# Mutating a minibinder against a PadR regulator

The target is a PadR family transcriptional regulator from Actinomycetes.

Target sequence: MTELRRGVLGPCVLALLDERPRFGLELVRDLAAAGGLLTSDGTVYPLLNRLRDAGLVTSEWQDQAGERARRYYFITGEGREQLKAFRAEWTDFAAIIQSVLFPSSATPQADNSKKSGASDSPARDAHGEGAAHERHGA

Starting binder: MTLKEEFEAFKDDFLQNPNISEDVRILFLDIFEEMEEGFEEGPPESSLRADFEEIKAEYEIRMGQ

Predicted complex (target, then binder):
Amino acid sequence: MTELRRGVLGPCVLALLDERPRFGLELVRDLAAAGGLLTSDGTVYPLLNRLRDAGLVTSEWQDQAGERARRYYFITGEGREQLKAFRAEWTDFAAIIQSVLFPSSATPQADNSKKSGASDSPARDAHGEGAAHERHGA
Amino acid sequence: MTLKEEFEAFKDDFLQNPNISEDVRILFLDIFEEMEEGFEEGPPESSLRADFEEIKAEYEIRMGQ
């Protein structure tokens, strides 16, 4: 269990920073609140340093006018690429693990309708077909 | 007492406290190093003081409850 947590903490930090920049104690608090991800709070800052050394995050004192600056951590473009790769692999990994851990039958095999479904979604996400929108009263 | 002197006194008291768990000790040593970088080329003193107050608040949470 410790090894698995160690393997996922980096991606979890990247995911929190992809949502928004955070300062170091904020990351410690948010990872602790996620319940069970940290076996030791002392692992967060060494991890941040390794992510920064690898170019996946940066840190800087963020100035605020008349307020205080704090050292915030920011995900980089390479950090986003690593996070995206991890998310894709995690989906596969989790499905494989699920099927091995819970081999009851549901249906782990291929479907019977062998249709090559054509292309990927032809969805056109051209701007949302936005219907004009008007406000409603509360 | 300057803010840096207050911080050093807090750090010294922390290092001498035998009741601090190893996890808390490791975390706060890293927090202290980050704070020390701030004193070198960091922001205005008011920002450093706000960070220091938050560090002290976090310490109290971990030691008291």

Every structure and effect on binding described here comes from computation, not experiment.

## 1. E58D

Q: What does E58D do to the starting binder, the first baseline?

A: It is expected to reduce affinity. E58, in binder helix 3, touches target L25 and forms a salt bridge with target R29. The variant has no reliable pose; perhaps aspartate keeps the charge but lacks the reach.

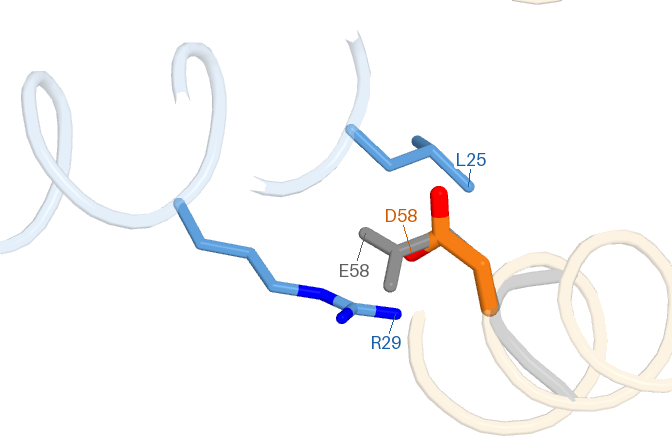
E58D overlaid on the earlier pose, with the old side chain gray, the new one orange, and target L25 and R29 blue. Each close-up shows one of several predicted models, with close polar atoms joined by dashes; the description keeps to bonds found in a majority of the models.

## 2. D30M+E34Q+L48G+R62P

Q: How does D30M+E34Q+L48G+R62P fare?

A: Predicted binding diminishes. In the baseline, D30 touches target Y45, E34 hydrogen-bonds to target Y45 and Y73, and R62 pairs with target D41. The variant cannot be placed confidently. Glycine and proline may destabilize helix 3, but no mutation is isolated.

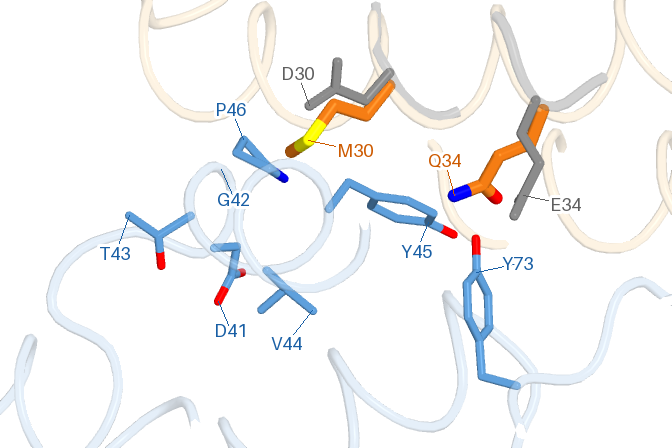
E34Q and D30M overlaid on the earlier pose, near target Y45, P46 and Y73.

## 3. L27F+I31V+E37K+E54Y

Q: What follows from L27F+I31V+E37K+E54Y?

A: Lower affinity is expected. Binder L27 and I31 originally rest against target Y45, while E37 pairs with target R71, and E54 with target R29 and R70. The new pose is uncertain, but removing acids beside these arginines is a plausible cost.

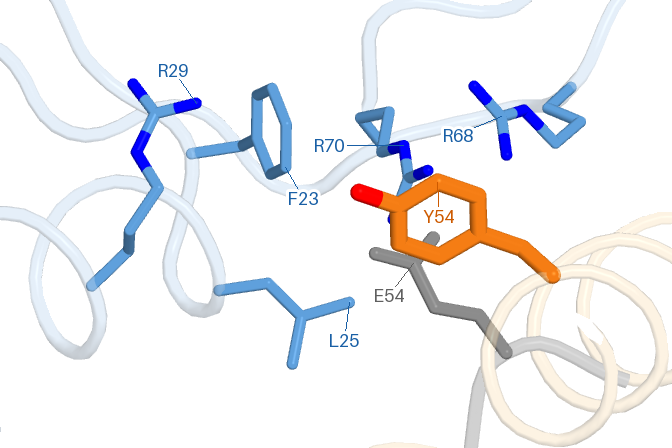
E54Y with target F23, L25, R29, R68 and R70.

## 4. R62Y

Q: How does R62Y affect binding?

A: It is predicted to diminish binding. Binder R62 forms a salt bridge with target D41, which neutral tyrosine cannot do. That may explain the result, though no dependable pose emerges.

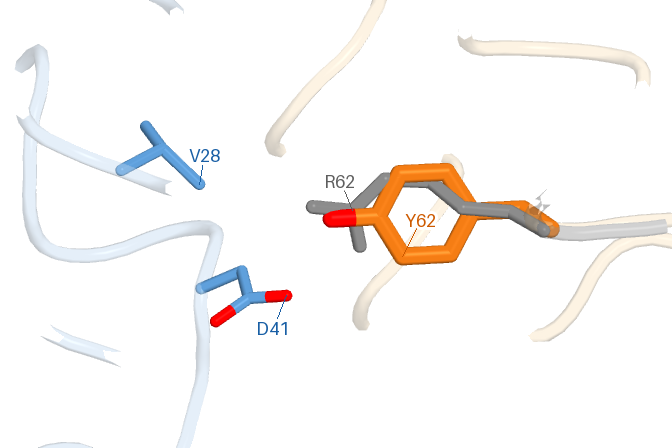
R62Y overlaid on the earlier pose, with target V28 and D41.

## 5. I31V+E34S+P43A+D51N

Q: What happens with I31V+E34S+P43A+D51N?

A: Expected affinity falls. Binder I31 and E34 originally contact target Y45, P43 meets target W61 and A69, and D51 pairs with target R70. Smaller side chains may cover this surface less well, but the pose is unresolved and the effects are inseparable.

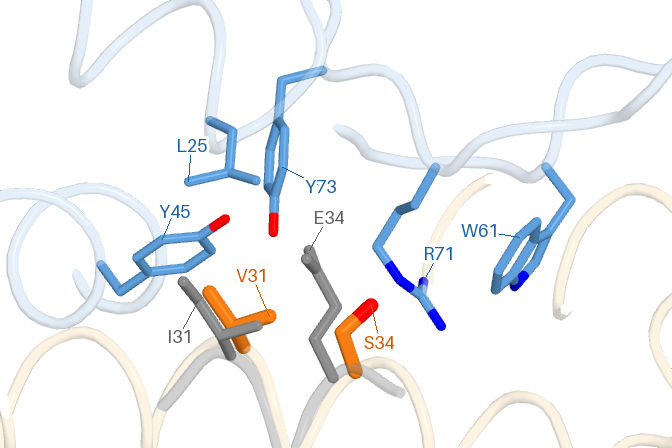
E34S and I31V overlaid on the earlier pose, near target Y45, R71 and Y73.

## 6. A50S

Q: What does adding a hydroxyl through A50S do?

A: This mutation is expected to reduce affinity. A50, in binder helix 3, lies against target R68. A polar group may suit that contact poorly, although the variant gives no trustworthy pose to check.

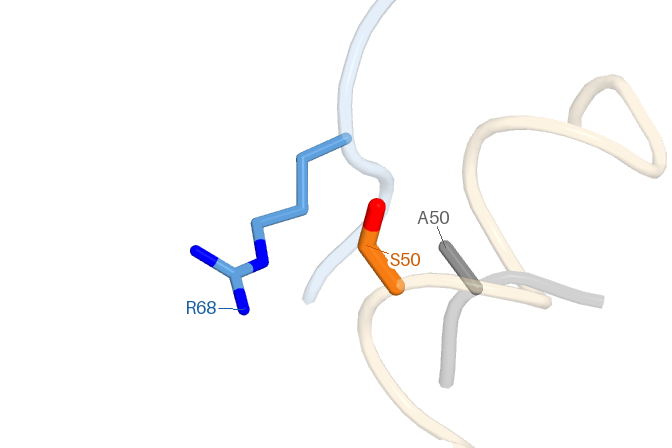
A50S with target R68.

## 7. D30N

Q: How does D30N compare with the baseline?

A: It is predicted to boost binding and becomes the baseline. Both side chains, in binder helix 2, lean on target Y45. Elsewhere, binder D23 gains contact with target D41, L27 leaves target V28, and S47 loses a hydrogen bond to target A69. These changes offer no clear explanation, but a neutral amide may sit more comfortably against an aromatic ring than a charge does.

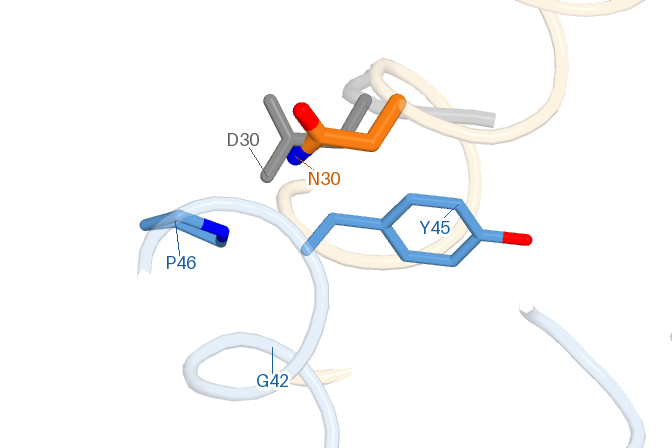
D30N with target G42, Y45 and P46.

## 8. E58L

Q: With D30N in place, what does E58L do?

A: Predicted affinity drops. Leucine loses the salt bridge to target R29 and only grazes target L25. New contacts elsewhere, including a salt bridge from binder D51 to target R68, apparently fail to compensate.

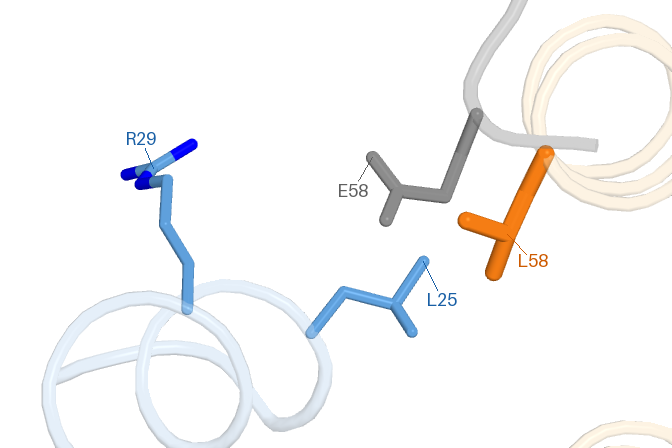
E58L with target L25 and R29.

## 9. E58V

Q: What about E58V?

A: Valine is predicted to diminish binding. It also gives up target R29 and scarcely reaches target L25, which binder E54 now contacts. The single mutations suggest that position 58 needs both glutamate's length and its charge.

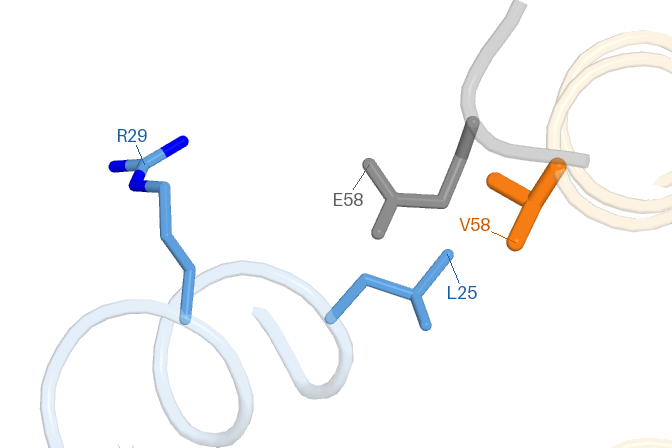
E58V with target L25 and R29.

## 10. D23Y

Q: What is the effect of D23Y?

A: It is expected to reduce affinity. D23, in binder helix 2, hydrogen-bonds to target S40 and the backbone of target D41 and G42. Tyrosine instead touches target A32, and the pose shifts: binder I26 moves from target G42 to L38, T39 and S40, while binder L27 and I31 leave target Y45.

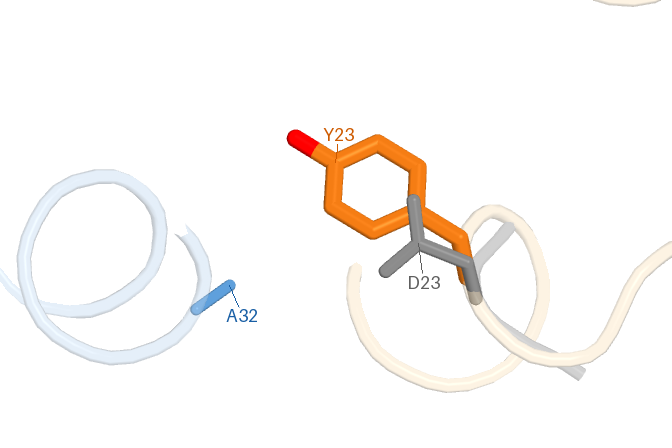
D23Y with target A32, the old binder overlaid on the new pose.

## 11. L27M+D51E+E58R+R62E

Q: How does L27M+D51E+E58R+R62E fare?

A: The combination is predicted to diminish binding. Binder M27 keeps contact with target Y45, but E51 loses the salt bridge to target R70. Binder R58 pairs with target D41 instead of R29, while binder E62 brings a negative charge near that same aspartate. Repulsion and lost pairings may both contribute.

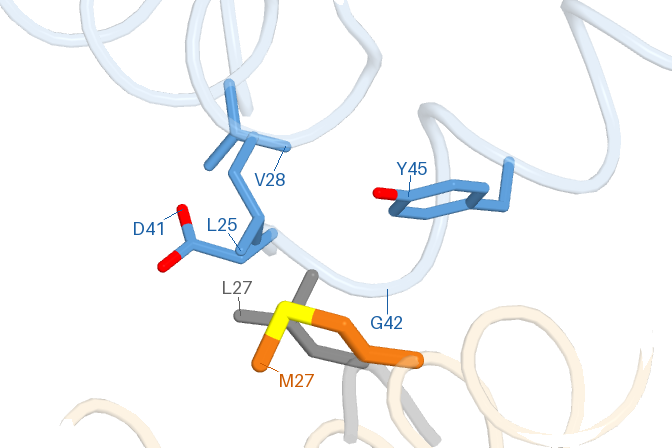
L27M with target V28, D41 and Y45.

## 12. D23F+I31M+E37V+D51H

Q: What comes of D23F+I31M+E37V+D51H?

A: Expected affinity falls sharply. The variant removes the acids that hydrogen-bond around target S40 and pair with target R71 and R70. Losing these together may explain why no convincing pose emerges.

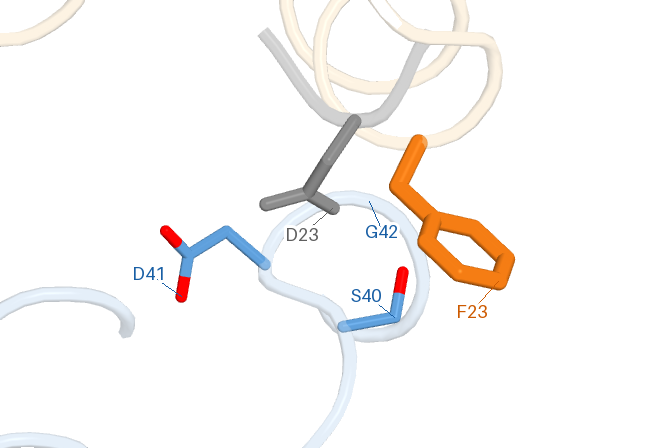
D23F with target S40, D41 and G42.

## 13. D23K

Q: What does the charge reversal D23K do?

A: It is predicted to diminish binding. Although acidic target D41 lies near binder D23, lysine finds no stable partner. The pose shifts as with D23Y, drawing binder L27 and I31 off target Y45. Aspartate's hydrogen bonds therefore seem to position helix 2.

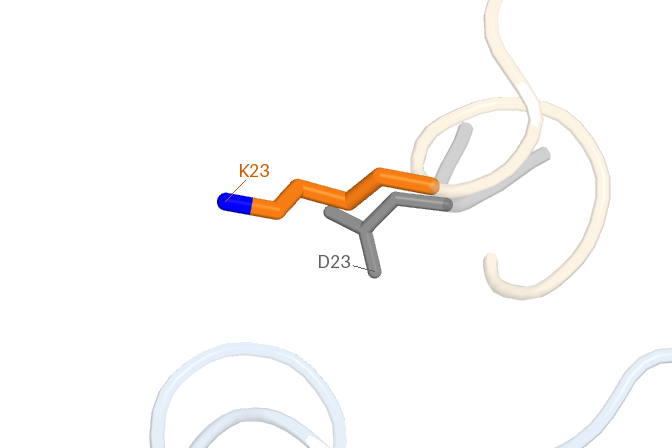
D23K, with the old binder overlaid on the new pose.

## 14. D51N

Q: What does D51N do as a single mutation?

A: It is expected to enhance affinity greatly, and joins D30N in the baseline. This helix 3 residue trades its salt bridge with target R70 for hydrogen bonds to target R68 and the backbone of target A69. Binder S47 also regains its bond to that backbone, and binder E54 touches target L25.

Asparagine can donate hydrogen bonds as well as accept them, which probably suits this target strand. In variant 5, the accompanying mutations or the absence of D30N may have masked the benefit.

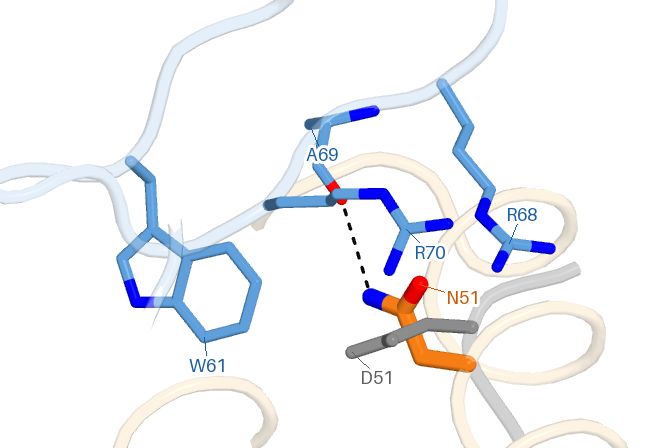
D51N with target W61, R68, A69 and R70.

## 15. I26Q+E34Y+E58D+R62E

Q: How does I26Q+E34Y+E58D+R62E compare?

A: Predicted binding is much weaker. The binder adopts a different pose: Q26 loses target G42, and Y34 lies against target T43, Y45 and P46 without glutamate's hydrogen bonds. Binder D58 and E62 pair with target R70 and R29, respectively, so new salt bridges alone do not signal improvement.

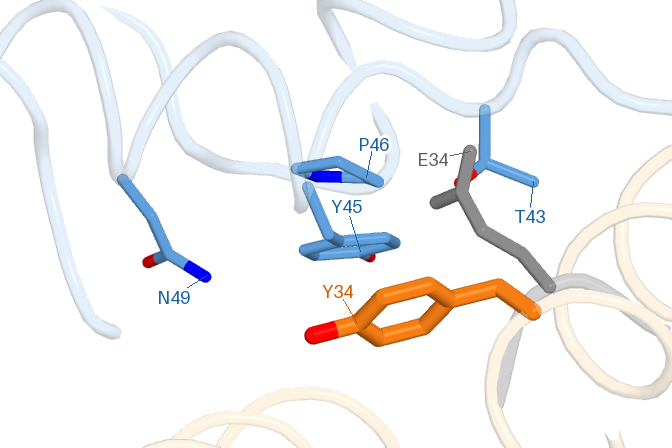
E34Y with target T43, Y45, P46 and N49, the old binder overlaid on the new pose.

## 16. E37K+G38S+P44I+E58A

Q: What happens with E37K+G38S+P44I+E58A?

A: These mutations are expected to reduce affinity substantially, and the pose is uncertain. Binder G38 and P44 only brush the target in the baseline, so removing the acids paired with target R71 and R29 seems the likelier cause.

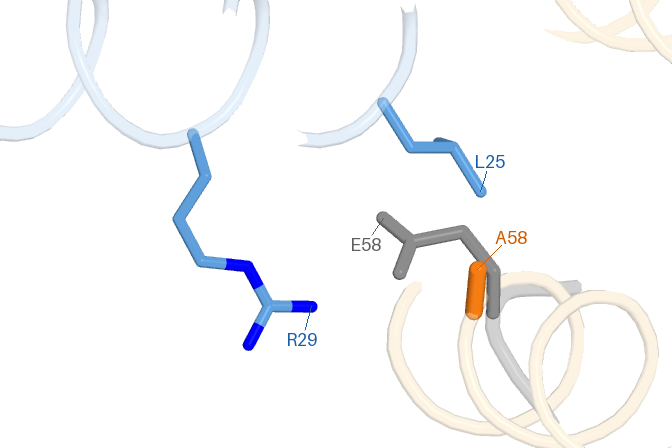
E58A with target L25 and R29.

## 17. G38A+E41K+P43I+S47L

Q: What follows from G38A+E41K+P43I+S47L?

A: The set is predicted to boost binding and is kept. Around the binder loop between helices 2 and 3, A38 meets target W61 more fully than glycine does, while K41 and I43 retain contact with it. Binder E41's salt bridge to target R71 and hydrogen bond to target W61 disappear, but binder E37 now hydrogen-bonds to that tryptophan.

Binder L47 covers target G66, E67 and R68, where serine covers R68 and A69, and makes a backbone-to-backbone hydrogen bond with target A69. Added nonpolar packing may explain the gain, but no single mutation can be credited.

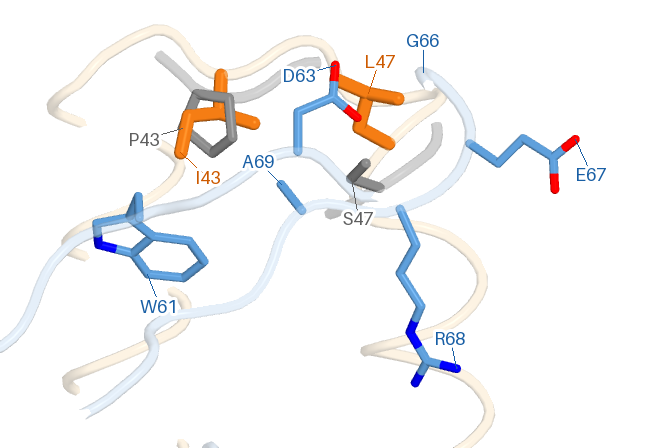
S47L and P43I with target W61, G66, E67, R68 and A69.

## What this target wants

The best design carries D30N+G38A+E41K+P43I+S47L+D51N. It has a confidently modelled interface and is predicted to bind far better than the start.

Final sequence: MTLKEEFEAFKDDFLQNPNISEDVRILFLNIFEEMEEAFEKGIPESLLRANFEEIKAEYEIRMGQ

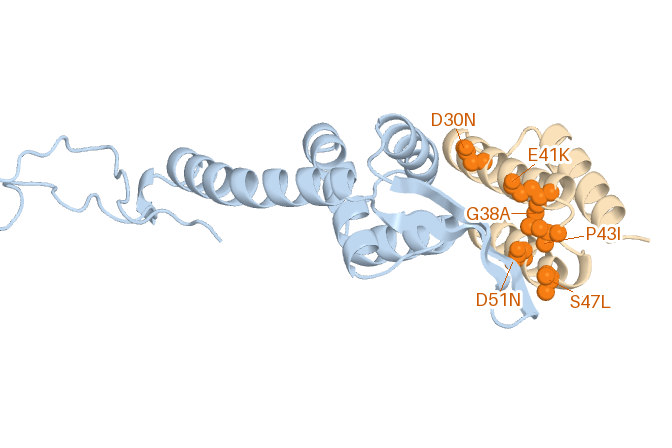
The final complex, with the target pale blue, the binder pale orange and side chains that differ from the start as orange spheres.

In binder helix 2, the predictions favor a short hydrogen-bond acceptor, D23, beside target S40 to G42. Nonpolar L27 and I31 and neutral N30 cover target Y45, while acidic E34 and E37 engage target Y73 and R71. Around the loop, binder A38, K41, I43 and L47 are favored as a group for packing against target W61 and G66 to R68.

In binder helix 3, they favor small, nonpolar A50 and the amide of N51 along the target strand at R68 and A69. The long acids E54 and E58 face target arginines, and positively charged R62 faces target D41.

The predictions disfavor tyrosine or lysine at binder position 23, serine at 50, shorter or nonpolar residues at 58, and tyrosine at 62. Replacing binder E34, E37 or E54, or putting glycine or proline into helix 3, also looks risky, though that evidence comes only from combined mutations.